# Designing a minibinder against an integron gene cassette protein

This site asks a binder to cover a greasy patch without stranding the charges around it. The target, a bacterial integron gene cassette protein or perhaps one domain of it, presents leucine, methionine and tyrosine side chains among aspartates and glutamates. Burying the former is favorable, but acids that lose their water need polar partners in return.

Target sequence: MFQLNVSDLLASYPGDSRELAFEGEVIPGYYPDITFTSPLDFTVKLIALDDGVEVVFESLQTEVQYEGNTHTISLSNVPRTFKELYDPIAPDDIKFIEKGNIDMKEILYEEILMAIL

Starting binder, 85 residues: SFREVFDIKLSYSEESKSLSGEEIVELLEDLREKFKAKGFVSPEVEAIFERRFAELERLAGEGDREAVRRGFKFSQVLVLMEIFN

This is the structural model for those sequences.
């Protein structure tokens, strides 16, 4: 669900893209005191790069609760990068494709937590 | 506890809005010291701080204050995720 195989996209031409929509998704609540009170709805555009895939969260909607306060999260056009070849000195926001797969769960958590802060 | 860690991070949200890139880098050191005092700094967390200092200093040198502010938020998130994952 949050892991996508991008092998076909990597084999295509740079600039080729796919659009996917996800509705009613549930992210496991790993953090005490933070509760998702709305299912996660999001649309992503996957874009082939010369050396990886760009993931653009065109829209992302959810609602979380912390200490009785509700945070409505509404993000648009948030780009994230997955590189095909591992690079240990890459910036922390760069992720890596593993066996043709990208894991969107980690970047979803990162963007959601940043929006609460 | 999670609340202690998360509340430390929330306290910086308003402060960082008015600060320069260099001042935001100083907030990262202040954050590190607060986490150290609470016992949350493991070798893995320390390695994250070292990488984040280098990245924020690079961003501050480029003069994009909003990139430094976003980078500071990201540093907080990375440390949080390491402590509780």
């Amino acid at each position: 669900m949050f892991q996508l195989n991008v092998s076909d996209l990597l084999a295509s031409y740079p600039g080729d893209s796919r659009e996917l929509a996800f509705e009613g998704e549930v992210i496991p609540g790993y953090y005490p005191d933070i509760t998702f009170t709305s299912p996660l709805d999001f649309t992503v555009k996957l874009i082939a790069l010369d050396d990886g895939v760009e993931v653009v969260f065109e829209s992302l909607q959810t609602e979380v609760q912390y200490e009785g306060n509700t945070h409505t999260i509404s993000l648009s056009n948030v780009p994230r990068t997955f590189k095909e070849l591992y690079d240990p000195i890459a910036p922390d926001d760069i992720k890596f494709i593993e066996k043709g797969n990208i894991d969107m769960k980690e970047i979803l958590y990162e963007e959601i937590l940043m929006a609460i802060l | 506890s999670f609340r202690e860690v998360f509340d430390i991070k929330l306290s910086y949200s308003e402060e960082s809005k008015s600060l320069s890139g260099e001042e935001i880098v100083e907030l990262l050191e202040d954050l590190r010291e607060k986490f150290k005092a609470k016992g949350f700094v493991s070798p893995e967390v320390e390695a994250i701080f070292e990488r984040r200092f280098a990245e924020l200093e690079r961003l501050a040198g480029e003069g994009d204050r909003e990139a430094v502010r976003r980078g500071f938020k990201f540093s907080q998130v990375l440390v949080l995720m390491e402590i509780f994952n």

Every structure and binding outcome here is predicted by computation, not measured. Each mutant is built on the current lead, initially the starting binder, and compared with it. Changes are always in the binder, and their contact partners are in the target.

## p.Arg3Gln, p.Arg70Glu and p.Phe84Glu

Binder Arg3, in helix 1, forms salt bridges with target Asp33 and Glu67. In helix 4, Arg70 pairs with Glu111 and lies against Met114, while Phe84 touches Tyr31.

The mutant scores far below the lead and has no reliable pose. Removing positive charge while adding carboxylates plausibly repels this acidic surface.

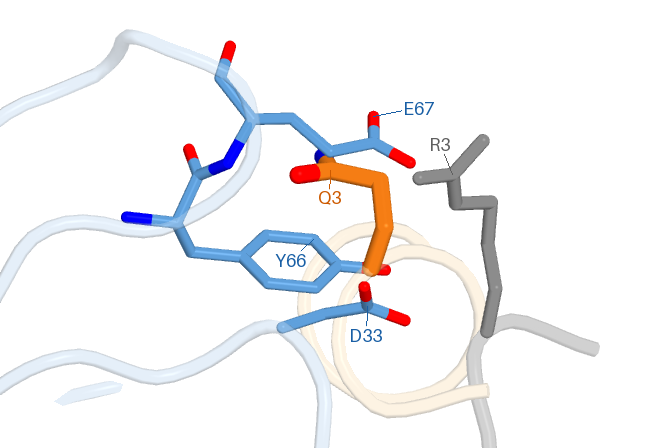
p.Arg3Gln overlaid on the lead's pose near target Asp33 and Glu67, with the old side chain gray, the new one orange and target residues blue. Here and below, any dashes link polar atoms that lie close in one sampled model; only those that persist from model to model count as bonds in the text.

## p.Arg51His and p.Arg70His

Binder Arg51 reaches from helix 3 to target Asp92, and Arg70 pairs with Glu111.

Computed binding goes down sharply. His51 only grazes Pro88 and Asp92, while His70 keeps the Met114 contact but no salt bridge. Histidine, shorter and mostly neutral, is probably a poor partner for these acids.

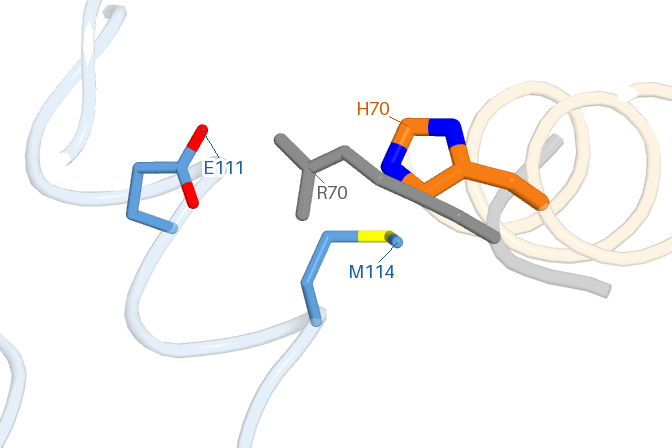
p.Arg70His beside target Glu111 and Met114.

## p.Glu14Lys and p.Met81Lys

Binder Glu14 has no lasting contact, whereas Met81, in helix 4, rests on target Glu110 and Leu113.

The mutant ranks about level, and the lead stays. Lys14 is also unengaged. Lys81 gains salt bridges to Glu106 and Glu110, perhaps offset by lost packing and the nearby positive charge of target Lys95.

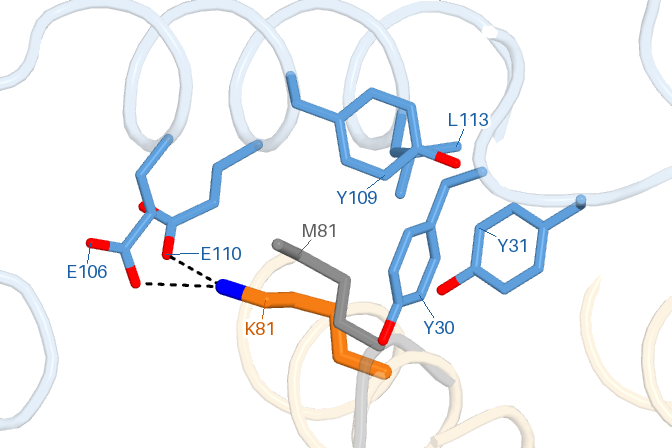
p.Met81Lys near target Glu106, Glu110 and Leu113.

## p.Asp7Val and p.Arg51Asn

In helix 1, binder Asp7 hydrogen-bonds to target Tyr66, despite lying near the like-charged Glu67. Arg51 pairs with Asp92.

This mutant is predicted to bind more weakly. Val7 finds no stable partner and Asn51 hardly reaches Asp92. The lost polar bonds apparently outweigh any relief from repulsion.

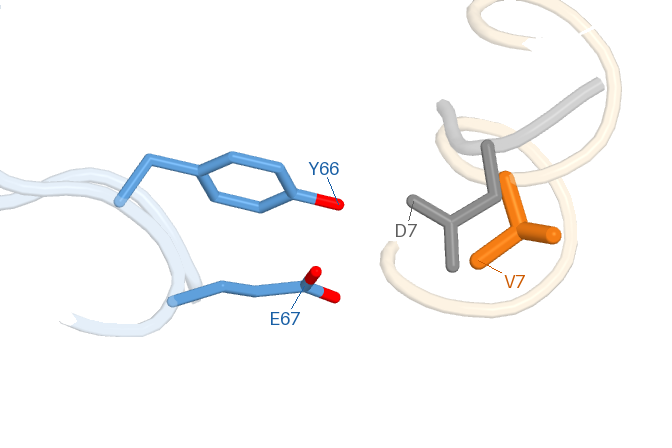
p.Asp7Val beside target Tyr66 and Glu67.

## p.Phe2Met and p.Leu80Met

Binder Phe2, at the start of helix 1, lies against target Tyr31, Pro32 and Ile34. Leu80, in helix 4, covers Leu113.

Computed binding is essentially unchanged, and neither change is kept. The methionines preserve these contacts, and Met2 adds Asp33, suggesting that a flexible hydrophobic chain suffices at both positions.

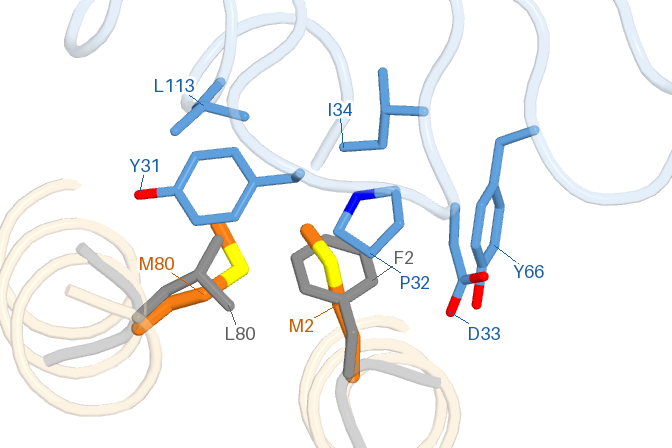
p.Phe2Met and p.Leu80Met with target Tyr31, Pro32, Ile34 and Leu113.

## p.Arg51Asn and p.Arg70Lys

The binder's arginines here bridge to target Asp92 and Glu111, respectively.

The calculation disfavors the pair. Asn51 skims Asp92, and Lys70 skims Met114 without pairing with Glu111. Since lysine retains the charge, arginine's reach and broad guanidinium group may matter at position 70, although the loss at 51 could explain the decline.

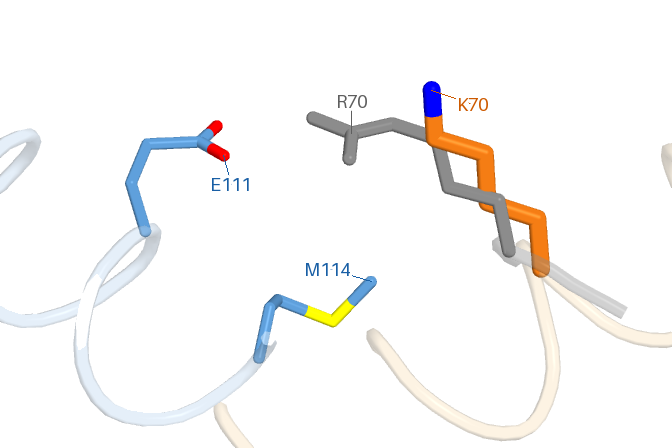
p.Arg70Lys beside target Glu111 and Met114.

## p.Leu10Asp, p.Lys73Leu and p.Val77Gln

Binder Leu10, in helix 1, touches target Leu117. In helix 4, Lys73 lies along Met114, and Val77 nestles among Glu110, Leu113 and Met114.

The mutant ranks far lower, with no dependable binding geometry. Aspartate and glutamine would face hydrophobic groups, probably shedding water without gaining hydrogen bonds.

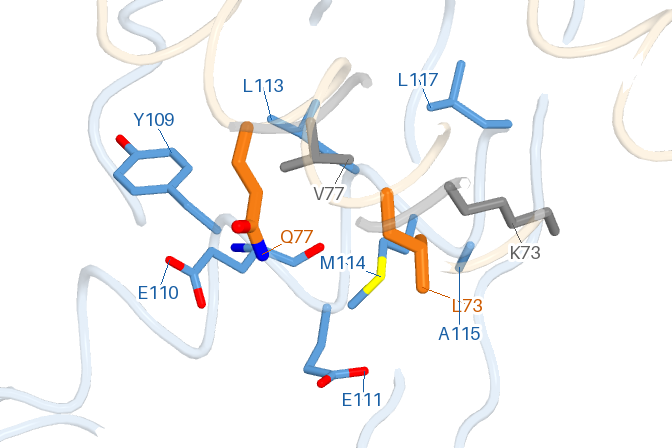
p.Val77Gln and p.Lys73Leu overlaid on the lead's pose near target Leu113, Met114 and Leu117.

## p.Arg3Pro and p.Phe74Tyr

Binder Arg3 pairs with target Asp33 and Glu67. Phe74, in helix 4, sits against Asp92, Asp93, Glu110 and Met114.

Computed binding goes up, and this mutant becomes the current lead. Tyr74 keeps the ring's packing and hydrogen-bonds to Lys95, Glu110 and the Asp92 backbone. Pro3 has no persistent contact, so the Arg3 salt bridges are dispensable here. The pose shifts, bringing the backbone of binder Tyr12 into a hydrogen bond with that of target Leu117. A hydroxyl in polar surroundings is an attractive explanation, but proline may also contribute.

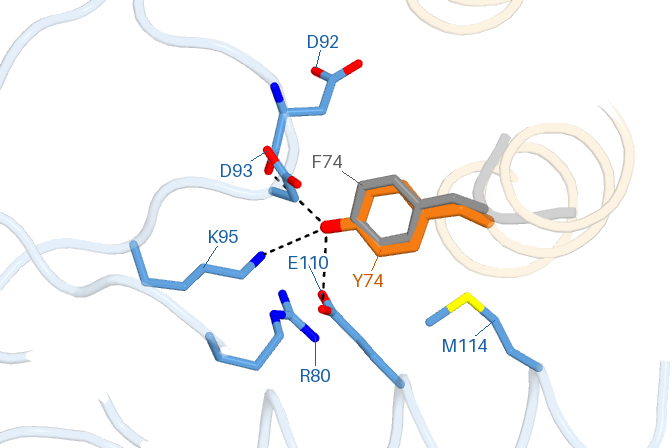
p.Phe74Tyr among target Asp92, Asp93, Lys95, Glu110 and Met114.

## p.Leu10Ile and p.Ser13Ala

In the current lead, binder Leu10 brushes target Tyr66 and Leu117, and Ser13 makes a backbone hydrogen bond with Leu117.

The mutant scores below the lead. Neither new residue holds a contact, and binder Tyr12 and Lys73 also let go of Leu117. Alanine has the same backbone as serine, so the effect may be an indirect displacement of helix 1.

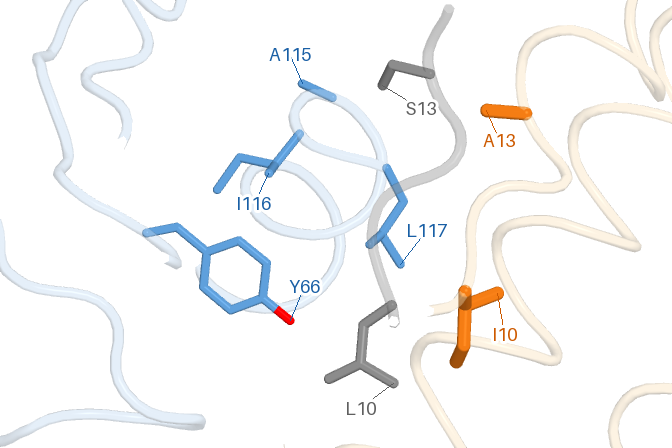
p.Ser13Ala and p.Leu10Ile near target Tyr66 and Leu117.

## p.Arg52His, p.Tyr74Lys and p.Phe84Trp

Binder Arg52, in helix 3, pairs with target Asp92. Tyr74 packs and hydrogen-bonds beside that same acid, and Phe84 touches Tyr31.

Predicted binding falls steeply, and the pose is unresolved. Lysine might seem suited to acidic neighbors, but it lacks the ring's packing surface and could repel target Lys95. The other changes may share responsibility.

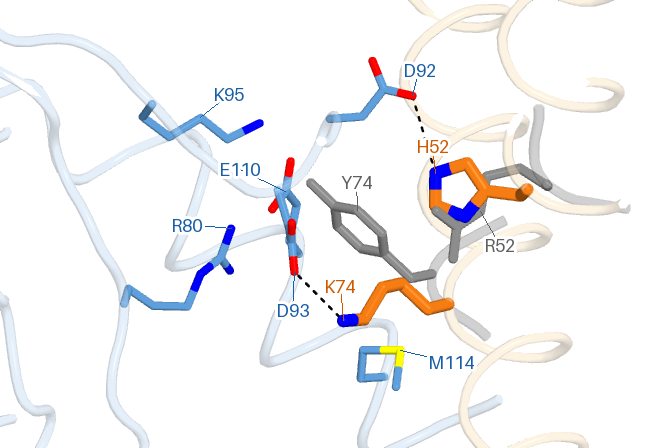
p.Tyr74Lys and p.Arg52His near target Asp92, Lys95 and Glu110.

## p.Leu10Ile, p.Lys36Val and p.Phe40Trp

Binder Leu10 lightly touches target Tyr66 and Leu117. Lys36, in helix 2, and Phe40, in a loop, have no regular partners.

This combination ranks lower. Ile10 settles against Leu117, while Val36 and Trp40 stay unengaged. The contacts do not explain the decline.

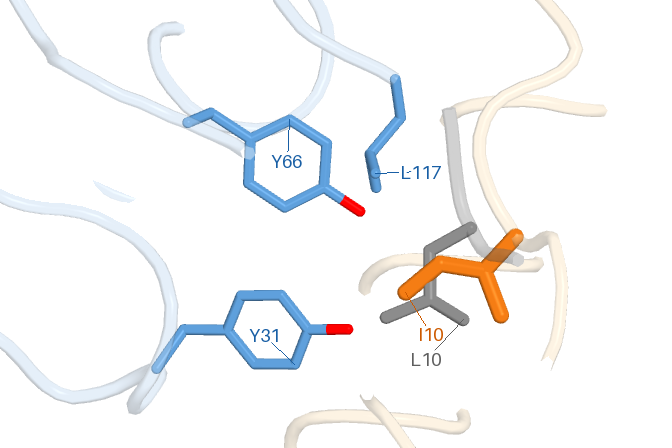
p.Leu10Ile near target Tyr66 and Leu117.

## p.Leu10Gln, p.Val77Ile and p.Leu78Ile

Binder Leu10 borders target Tyr66 and Leu117, Val77 fits against Glu110, Leu113 and Met114, and Leu78 rests on Asp92.

The calculation strongly disfavors this mutant and cannot place it with confidence. An extra carbon at 77 or different branching at 78 might spoil a close fit, or polar Gln10 may be responsible.

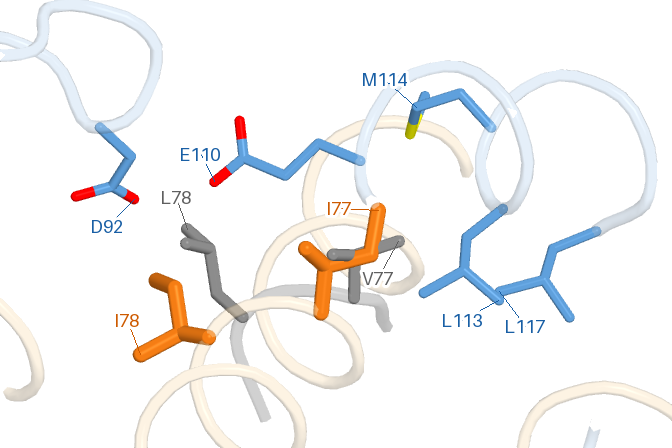
p.Val77Ile and p.Leu78Ile near target Asp92, Leu113 and Met114.

## p.Arg51Phe, p.Arg52Asn and p.Lys73Leu

Both binder arginines pair with target Asp92, while Lys73 lies across Met114 and Leu117.

The mutant is predicted to bind far more weakly, and no trustworthy complex emerges. Depriving Asp92 of its positive partners is a likely cause, leaving the effect of Leu73 unclear.

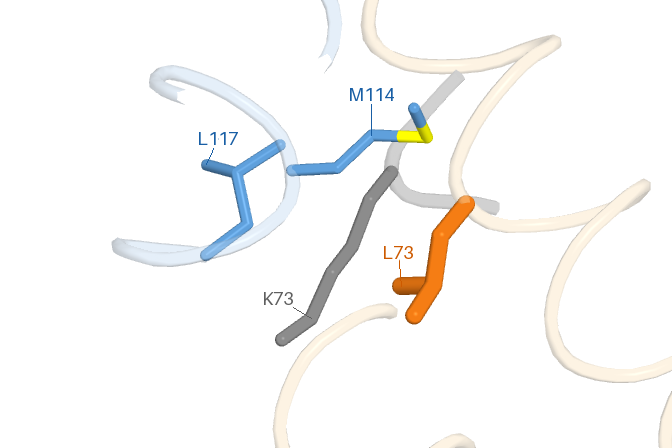
p.Lys73Leu beside target Met114 and Leu117.

## p.Ser11Glu, p.Ser13Ala and p.Met81Lys

Binder Ser11 and Ser13, in helix 1, hydrogen-bond to the backbone of target Ile116 and Leu117, respectively. Met81 touches Glu110.

Computed binding goes down. Glu11 and Ala13 lose their hold, while Lys81 again pairs with Glu106 and Glu110 near Lys95. Because Lys81 appeared earlier in a neutral mutant, the serine changes are the likelier cause.

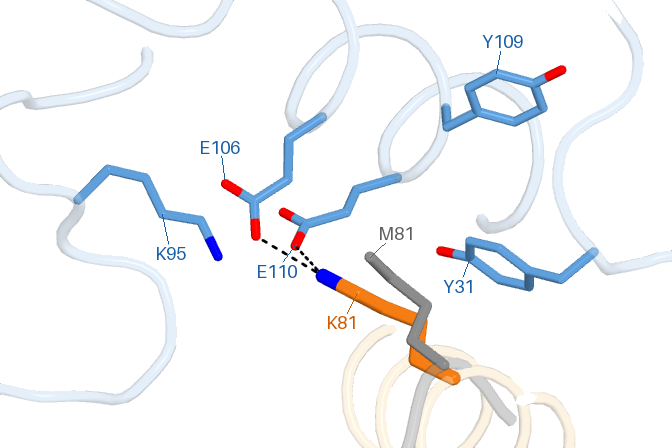
p.Met81Lys near target Lys95, Glu106 and Glu110.

## p.Ser11Ile and p.Gln76Trp

Binder Ser11 bonds to the backbone of target Ile116, and Gln76, in helix 4, leans on Leu117.

The pair scores far below the lead and yields no credible pose. Isoleucine lacks serine's hydroxyl, and tryptophan may be too bulky beside Leu117.

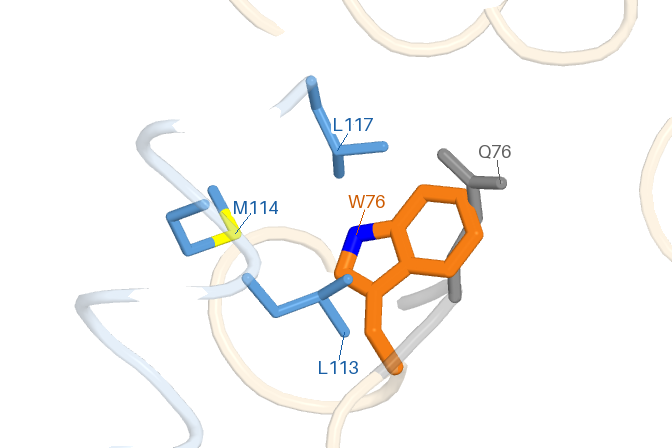
p.Gln76Trp near target Leu113, Met114 and Leu117.

## p.Lys73Gln and p.Val77Pro

Binder Lys73 covers target Met114 and Leu117. One helical turn away, Val77 meets Glu110, Leu113 and Met114.

The mutant ranks much lower, its placement uncertain. Proline lacks the amide hydrogen needed within a helix, so it probably distorts helix 4 at the center of the interface.

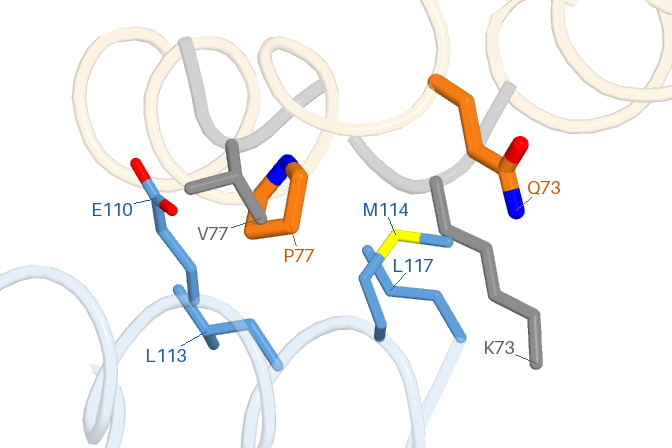
p.Val77Pro and p.Lys73Gln near target Leu113, Met114 and Leu117.

## p.Lys9Gln, p.Leu10Ile and p.Ser16Ala

In helix 1, binder Lys9 and Ser16 have no sustained contacts, and Leu10 just reaches target Tyr66 and Leu117.

This mutant is predicted to bind more tightly and becomes the current lead. Gln9 brushes Leu117, Ile10 packs against Tyr66, and Ala16 remains unengaged. Binder Phe2 gains contacts with target Tyr31, Asp33 and Ile34, although binder Tyr12 loses its backbone bond. Helix 1 may sit better overall. Ile10 also appeared in disfavored mutants, so any benefit from it depends on context.

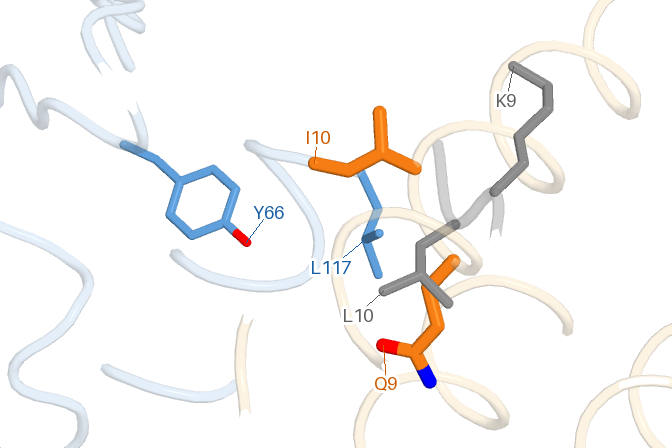
p.Leu10Ile and p.Lys9Gln near target Tyr66 and Leu117, with the parent binder overlaid on the mutant's pose.

## p.Phe6Trp, p.Arg70Trp and p.Leu80Val

Binder Phe6, in helix 1, fits among target Tyr66, Leu113, Ile116 and Leu117. Arg70 pairs with Glu111, and Leu80 covers Leu113.

Computed binding drops heavily, leaving no well-defined pose. Trp6 may overfill its space, Trp70 cannot form a salt bridge, and Val80 may fall short of Leu113.

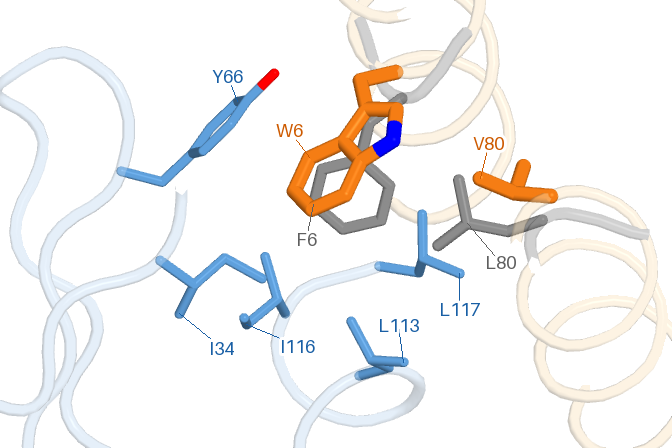
p.Phe6Trp and p.Leu80Val overlaid on the lead's pose near target Tyr66, Leu113, Ile116 and Leu117.

## What this target wants from a binder

The best design carries p.Arg3Pro, p.Lys9Gln, p.Leu10Ile, p.Ser16Ala and p.Phe74Tyr. It ranks far above the start and has a confidently predicted interface.

Final binder: SFPEVFDIQISYSEEAKSLSGEEIVELLEDLREKFKAKGFVSPEVEAIFERRFAELERLAGEGDREAVRRGFKYSQVLVLMEIFN

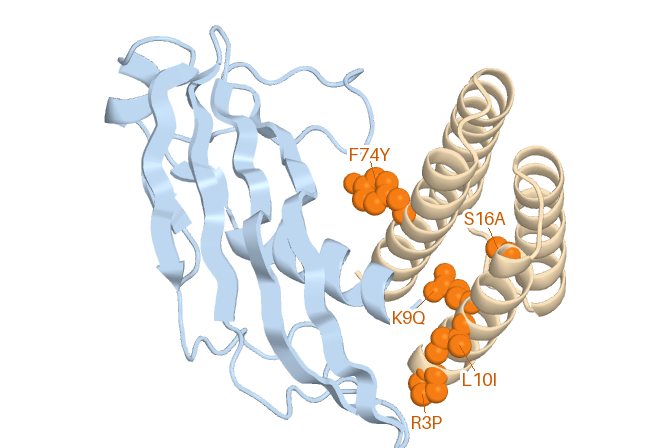
The final complex, with the target pale blue, the binder pale orange and side chains that differ from the start as orange spheres.

No change was tested alone, so preferences at individual positions are inferences. The predictions favor a closely fitted hydrophobic center, with binder Phe6, Val77 and Leu80 against the target surface running from Leu113 to Leu117, flanked by Lys73 and Gln76. Binder Phe2 and Ile10 extend the packing to target Tyr31, Ile34 and Tyr66. Methionine appears tolerated at binder positions 2 and 80, and lysine at 81.

Around that center, the predictions favor binder arginines at 51 and 52 for target Asp92, and at 70 for Glu111. Binder Tyr74 offers both a ring to pack on Met114 and a hydroxyl for the Asp92 backbone. Small polar residues suit binder positions 7, 11 and 13, near target Tyr66 and the backbone of Ile116 and Leu117.

The calculations argue against combinations that replace those arginines, put polar groups at binder positions 10 or 77, add bulk at 6, 76 or 77, or place proline inside helix 4.